# Nanobody edits against a Parapedobacter DUF4397 protein

A tryptophan on a β-strand stood out among the mostly smaller side chains of this site on the target, a DUF4397 domain-containing protein from Parapedobacter. All structures and binding outcomes here were computed, and none was measured.

Target: MKKLMLLMLGGAMVATSAVAKEPQTQTAAKPDETALNKAYDEKMDAAALANGTLWGISNLSVGVYITAINTSTSQTYNLVVPANSTGAPSVSLPTGTYDISVSTSSVFANIYISDDDDSYTVNNVYYHTFYNITISNIAATVVAVSYP

Starting nanobody (VHH): QVQLQESGGGLVQAGGSLRLSCAASGHTSSILVTGWFRQAPGKEREFVGAIIWAVGVTSYADSVKDRFTISRDNAKNTVYLEMNNLKPEDTAVYYCAAQTKATGPFPNEDGWDYWGQGTQVTVSS

Modelled complex:
Amino acid sequence: MKKLMLLMLGGAMVATSAVAKEPQTQTAAKPDETALNKAYDEKMDAAALANGTLWGISNLSVGVYITAINTSTSQTYNLVVPANSTGAPSVSLPTGTYDISVSTSSVFANIYISDDDDSYTVNNVYYHTFYNITISNIAATVVAVSYP
Amino acid sequence: QVQLQESGGGLVQAGGSLRLSCAASGHTSSILVTGWFRQAPGKEREFVGAIIWAVGVTSYADSVKDRFTISRDNAKNTVYLEMNNLKPEDTAVYYCAAQTKATGPFPNEDGWDYWGQGTQVTVSS
């Protein structure tokens, strides 16, 4: 069933010769639900591999080094915010839960992070790890660093 | 449900200074970033700069860095754009905008959830 609709595959969409299966009051066979379930499962698997974005911005005169480690796979992603940056560099990484470490080149700083649901700030540090941060495909996750 | 209102625009001679305000109301605790954009006649709207509310970290377009400063007053839910050494090419309608979810790099106009109505800045030579 798709056949009707679909089967549109090889010639299935040639809506003409299959008169034996009239759509209205006919008791035509239902579409094959197995194929629909497979297409649905494949679509869900692709969505599970979607990527999100991790940003960094900093007003520091030193570099800021950000490392995100996926808590399930241990895959690691790095993001560097250069010294005296005026931009917002980013990295793309699979959606999921990450532990995110921020190093401020041994300069005391205030470090802010936000994700889809939560935000946190740690003051007067030069290194900190934020645990269980969500990287989603709905909103970016942002690390922002400033002097105390 | 955030509302933004710009003010402080006007006519100023080249070399002068002007301070714009962006007052936020409504669910202001949801604001992560406030940004400034501008649109000159016949041009596309362009990014000017932004500030992260929680920590006061700022980012600026290269064309205005060193002349423009963004600051905040959390008690008044207001962000300021201080413009110094103004030039005729700074003539534009200035808009403030807010992100309640970070949706990409700052300069990208997409992903800003709320916008003000704009305030005109005119710099005469």
């Amino acid at each position: 069933m798709k056949k009707l609709m679909l089967l549109m595959l090889g010639g299935a969409m040639v809506a003409t010769s299959a008169v034996a299966k009239e759509p209205q009051t006919q008791t035509a066979a239902k579409p094959d639900e197995t194929a629909l379930n497979k297409a649905y499962d494949e679509k869900m698997d692709a969505a599970a591999l979607a990527n999100g974005t991790l940003w960094g911005i900093s007003n520091l005169s030193v570099g800021v080094y950000i490392t995100a480690i996926n808590t399930s796979t241990s895959q690691t992603y790095n993001l560097v915010v250069p010294a005296n940056s005026t931009g917002a560099p980013s990295v793309s990484l699979p959606t999921g839960t990450y532990d995110i470490s921020v190093s401020t080149s041994s300069v005391f700083a205030n470090i802010y992070i936000s994700d889809d649901d939560d935000s946190y700030t740690v003051n007067n540090v030069y290194y900190h790890t934020f645990y269980n941060i969500t990287i989603s495909n709905i909103a970016a996750t942002v690390v922002a660093v400033s002097y105390p | 449900q955030v509302q933004l209102q710009e003010s402080g625009g006007g006519l100023v001679q080249a070399g002068g200074s002007l301070r714009l305000s962006c007052a936020a109301s409504g669910h202001t605790s949801s604001i992560l970033v406030t940004g400034w954009f501008r649109q000159a006649p016949g041009k596309e709207r362009e990014f000017v700069g932004a500030i992260i509310w929680a920590v006061g970290v700022t980012s600026y377009a290269d064309s205005v860095k060193d002349r423009f400063t963004i600051s905040r007053d959390n008690a008044k839910n207001t962000v300021y754009l201080e413009m110094n050494n103004l030039k005729p090419e700074d003539t534009a309608v200035y808009y403030c905008a807010a992100q309640t979810k970070a949706t990409g790099p700052f300069p990208n106009e997409d992903g800003w959830d709320y916008w003000g109505q704009g305030t005109q800045v005119t710099v005469s030579s």

Numbering ran sequentially along each chain, not by an antibody scheme. At the start, the binder's CDR2 lay across target I57, Y112 and A144, while CDR3 reached the target's tryptophan, W55, and its loop residues A139 and A140. Each candidate was made by editing the incumbent, the best binder so far, and was compared with it.

1. A54D+G104N replaced an alanine resting on target Y112 and a glycine grazing target W55 and A140. The variant was predicted to bind worse. It could not be placed reliably, so its contacts were unknown. A charge beside the tyrosine ring, or the loss of glycine's flexibility, may have been costly.

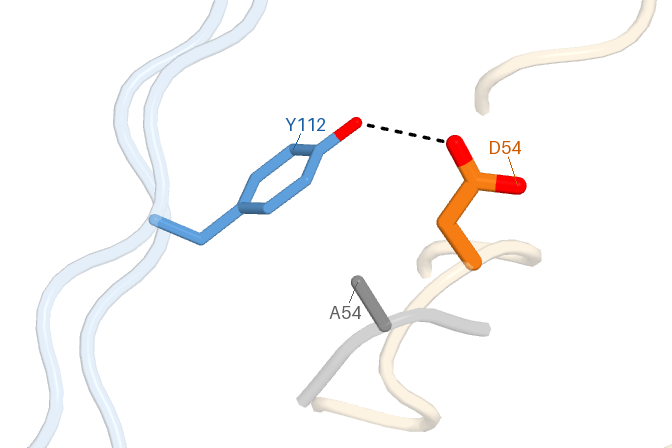
A54D beside target Y112, with the old side chain gray, the new one orange and the target blue. Throughout, dashed lines are the polar contacts of just the one model drawn; the discussion ignores those that don't recur across predictions.

2. A54S+S59T+G104H changed the same two positions and a serine hydrogen-bonded to the backbone of target T86. Together, the edits lowered predicted affinity. No dependable pose emerged. Threonine retained a hydroxyl, but its extra methyl or either other edit could have been responsible.

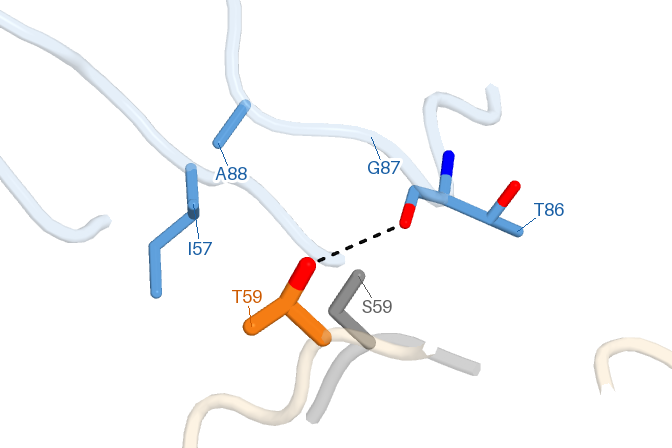
S59T with target I57, T86, G87 and A88.

3. A102Y+P105L altered CDR3, where the alanine shared a backbone hydrogen bond with target A140 and the proline brushed target W55. By the model's reckoning, this was a weaker binder than the incumbent. Its placement was uncertain, leaving no contacts to explain the loss.

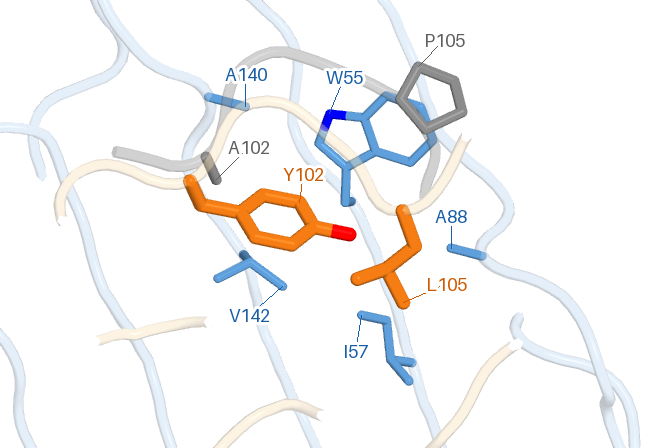
A102Y+P105L with target W55, I57, A88, A140 and V142.

4. V55T+F106I replaced a valine against target Y112 and a phenylalanine against target W55 and I57. The computed outcome was a probable impairment. No pose was trustworthy, though making a hydrophobic CDR2 contact more polar was one possible cause.

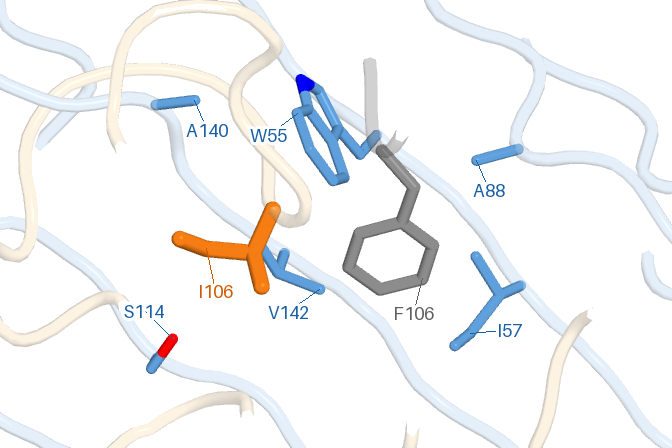
F106I laid onto the incumbent's pose, near target W55, I57 and A88.

5. K101S+P105D changed a lysine lying against target A139 and the proline at the edge of target W55. The modelled interaction was weakened, and the binding geometry was unresolved. Serine may have been too short to replace the lysine's contact, or aspartate may have suited the tryptophan poorly.

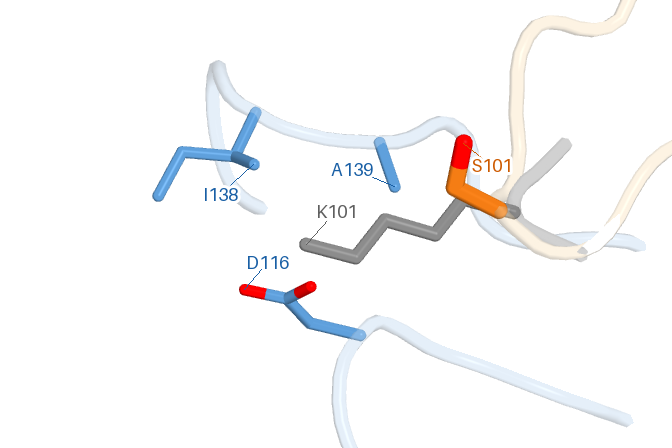
K101S laid onto the incumbent's pose, near target D116, I138 and A139.

6. G56S+A102L edited a glycine skimming target N59 and the alanine bonded to target A140. The variant was predicted to bind about as well, and the incumbent stayed. Binder S56 still only skimmed N59, while binder L102 kept the backbone bond and reached target V142. Position 102 apparently had room for a larger side chain.

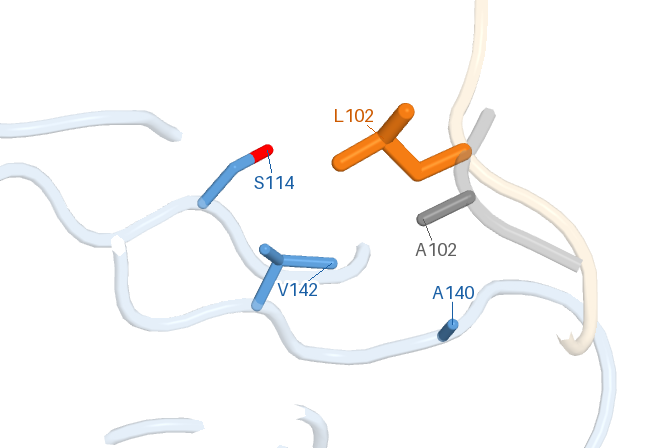
A102L with target S114, A140 and V142.

7. L32M+Q99F+A102Q changed a CDR1 leucine lightly touching target Y112 and S114, a glutamine without a steady target partner, and the alanine bonded to target A140. These edits reduced expected affinity. Without a credible pose, the loss could not be traced to any one of them.

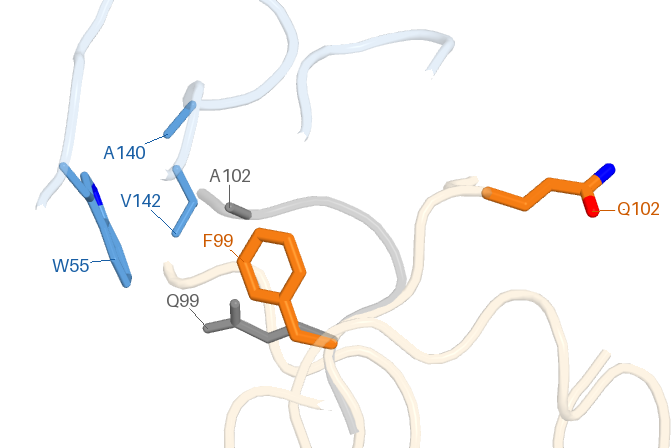
A102Q+Q99F laid onto the incumbent's pose, near target W55, A140 and V142.

8. V55L+G56P+T58L altered CDR2 at the valine on target Y112, the glycine near target N59 and the threonine whose backbone bonded to N59. The model rated this a weaker binder than the incumbent and could not position it with confidence. Proline restricts the backbone and may have distorted the loop, although it was not tested alone.

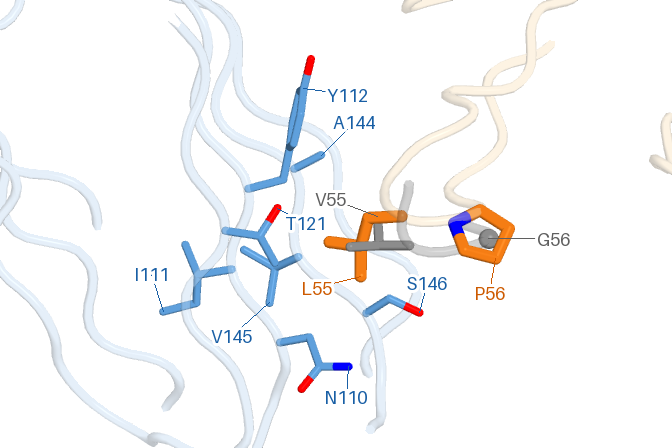
V55L+G56P with target N110, Y112, A144 and S146.

9. T58N+Q99L replaced that same threonine beside target N59 and the CDR3 glutamine that lacked a lasting contact. The prediction was a likely setback, with no settled pose. Asparagine could in principle make the same backbone bond, so a change in loop shape from either edit was a possible explanation.

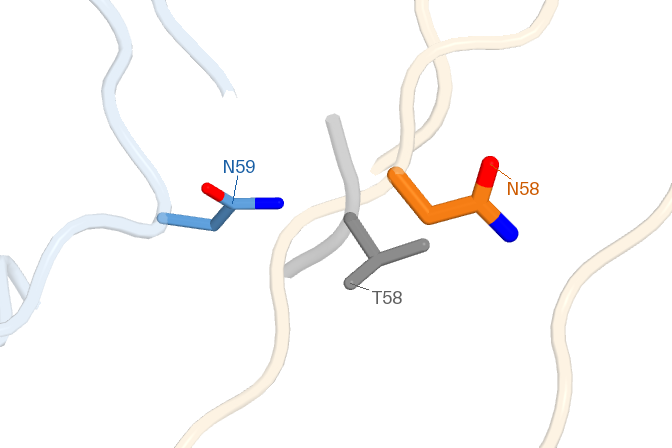
T58N beside target N59.

10. T103S+G104Y changed two CDR3 residues in marginal contact with target W55 and A140. In this variant, the predicted interaction was weakened. No reliable contacts were obtained, but the loop may have needed glycine's small size or backbone freedom at 104.

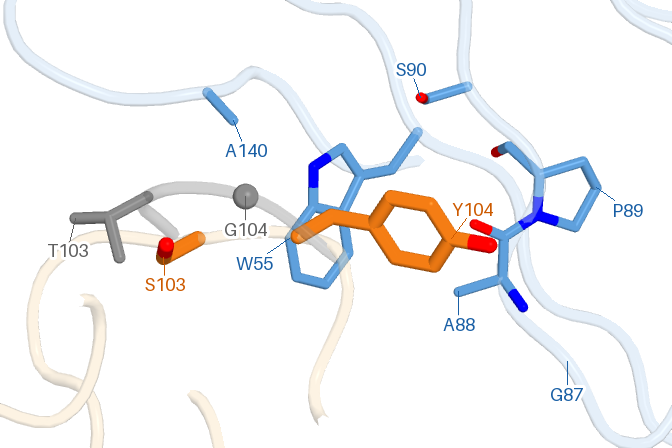
G104Y+T103S laid onto the incumbent's pose, near target W55, A88, S90 and A140.

11. T103W+P105F put aromatic rings in place of the threonine grazing target W55 and A140 and the proline grazing W55. The variant was predicted to bind worse and had no convincing placement. Two large rings may have crowded this version of the loop.

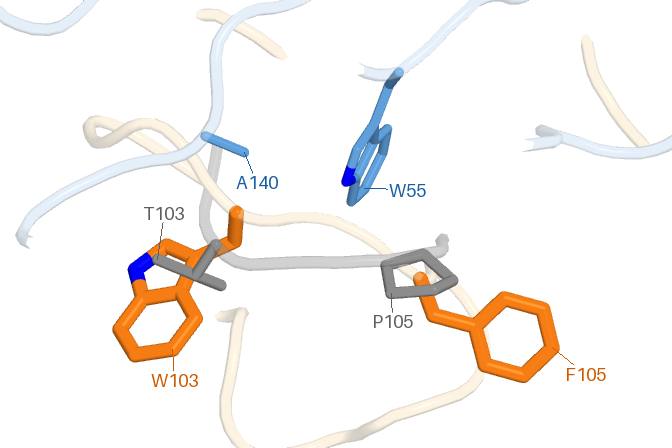
T103W+P105F laid onto the incumbent's pose, near target W55 and A140.

12. F106P+P107D replaced the phenylalanine on target W55 and I57 and a proline with no persistent target contact. The pair raised predicted affinity greatly, and this candidate became the incumbent. Binder P106 sat against target W55 and A88, while binder D107 found no steady partner. Proline rings stack well on tryptophan, and moving the proline along may have reshaped CDR3 favorably, but neither edit was isolated.

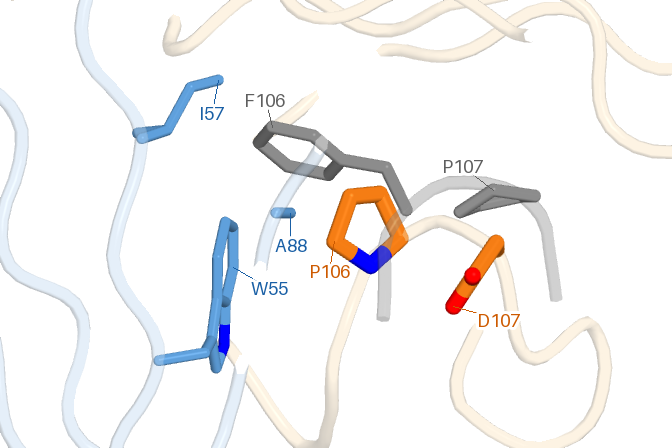
F106P+P107D with target W55, I57 and A88.

13. L32K+A102F+P105F changed the leucine near target Y112 and S114, the alanine bonded to target A140 and now touching W55 and V142, and the proline brushing target T53, W55, A88 and S90. By the model's reckoning, this was a stronger binder, and all three edits were carried forward. Binder F102 kept the backbone bond and lay against target A140 and V142, binder F105 met target I57 and A88, and binder K32 made only light contacts. Binder G104 and P106 lost interactions with target W55, as did binder V57 with target S58. The new rings may have compensated by covering hydrophobic surface. P105F had also appeared in candidate 11, so its value perhaps depended on its neighbors.

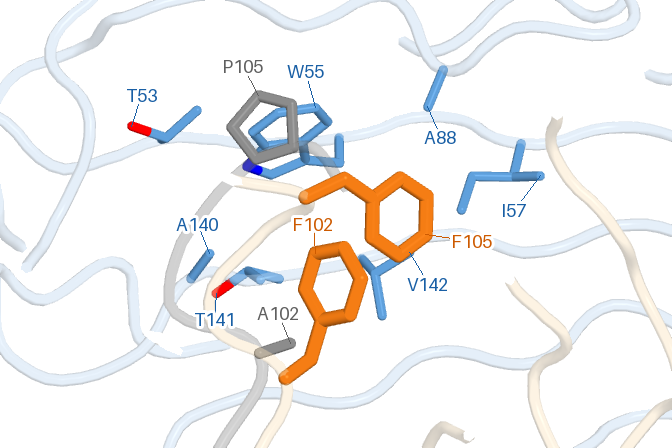
A102F+P105F with target W55, I57, A88, A140 and V142.

14. K101R+F102Y+T103W edited the lysine touching target A139 and bonded to the backbone of target D116, the phenylalanine on target A140 and V142, and the threonine skimming target I138 and A140. The computed result was a probable wash, and the edits were not kept. The pose shifted, with binder R101 forming a salt bridge to target D116, binder Y102 hydrogen-bonding to target Y112, and binder W103 remaining peripheral. The added polar bonds may only have repaid the cost of shedding water.

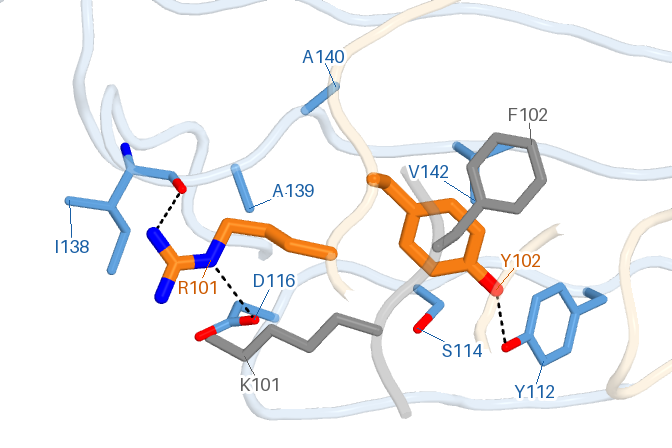
F102Y+K101R with target Y112, D116, I138, A140 and V142.

15. F102Q+G104V replaced the ring on target A140 and V142 and the glycine grazing target W55 and A140. The modelled interaction was greatly weakened, and no reliable pose remained. Lost aromatic packing and a branched residue at 104 were both plausible causes. Every candidate with glutamine at 102 or without glycine at 104 had fared worse, though always alongside other edits.

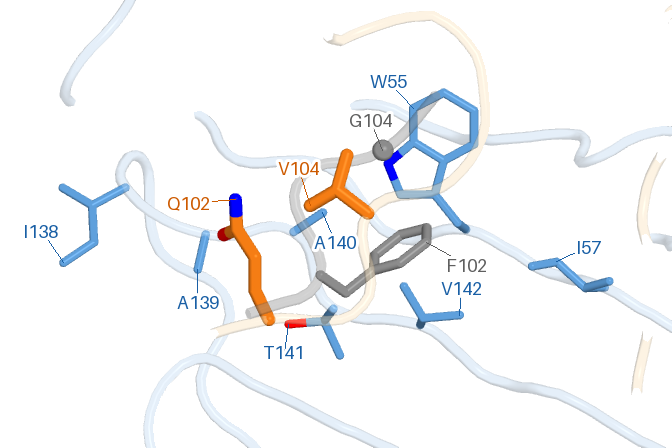
F102Q+G104V with target W55, I57, A140 and V142.

16. V33A+W112Y shrank two binder residues, in CDR1 and CDR3 respectively, neither in steady contact with the target. The variant was predicted to bind better and became the incumbent. Neither new side chain engaged the target. However, binder I52 and V55 gained contact with target A144, and the V55 backbone bonded to target S146, while binder F105 left target I57. The benefit was probably indirect, with smaller supporting residues letting the loops settle differently.

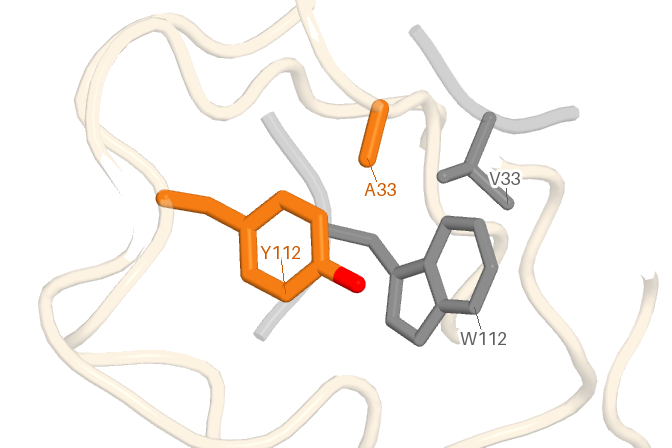
The binder's V33A+W112Y, with no target residue close enough to draw.

17. A54L+V57M+F105R changed the alanine on target Y112, the valine nestled among target I57, S58, A144, V145 and S146, and the phenylalanine now on target W55 and S90. The edits lowered predicted affinity sharply, and the incumbent stayed. In a shifted pose, binder L54 touched target Y112 and S119, binder M57 touched target I57, S58 and N59, and binder R105 kept only target W55. CDR2 lost its hold on target A144 through S146, possibly because longer side chains pushed it off that strand. New polar bonds from binder K32 and K101 to target D115 through D117 evidently did not compensate.

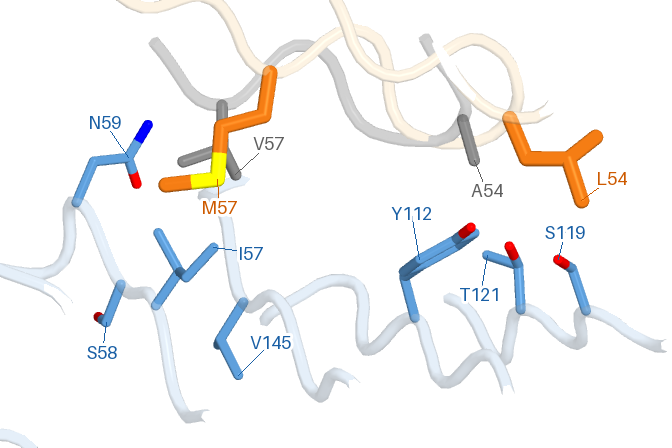
V57M+A54L with target I57, S58, N59, Y112, S119 and V145.

The best design was candidate 16, carrying L32K+V33A+A102F+P105F+F106P+P107D+W112Y. It was predicted to bind far better than the start, with a confidently modelled interface.

Final nanobody: QVQLQESGGGLVQAGGSLRLSCAASGHTSSIKATGWFRQAPGKEREFVGAIIWAVGVTSYADSVKDRFTISRDNAKNTVYLEMNNLKPEDTAVYYCAAQTKFTGFPDNEDGYDYWGQGTQVTVSS

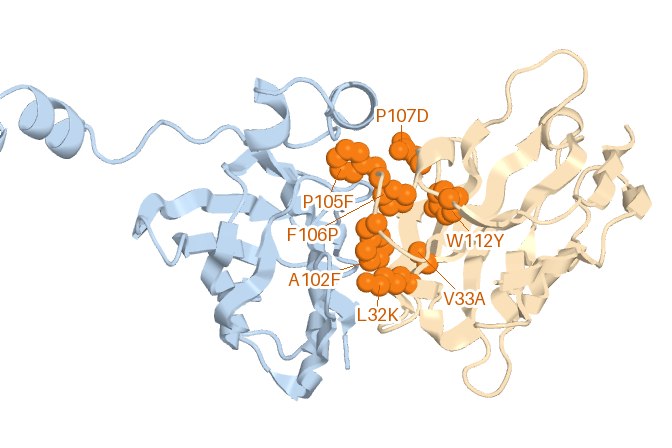
The final complex, with the target pale blue, the binder pale orange and side chains that differ from the start as orange spheres.

The predictions favored a binder with compact hydrophobic CDR2 residues against the target's strands: I52, A54 and V55 around target Y112, and V57 between target I57 and A144 through S146. In CDR3 they favored rings around target W55, namely an aromatic at 102 that kept the backbone bond to target A140, phenylalanine at 105 and proline at 106. Polar binder residues completed the interface, with K32, T58 and S59 hydrogen-bonding to target S114, N59 and T86 respectively, and K101 forming a salt bridge with target D116. Smaller residues at binder positions 33 and 112 appeared to help indirectly.

The predictions disfavored candidates that replaced binder G104, put glutamine at 102 or a charge at 105, replaced T58, or made positions 54, 55 or 57 bulkier or more polar. Because every candidate combined edits, each of these single-position preferences remained an inference.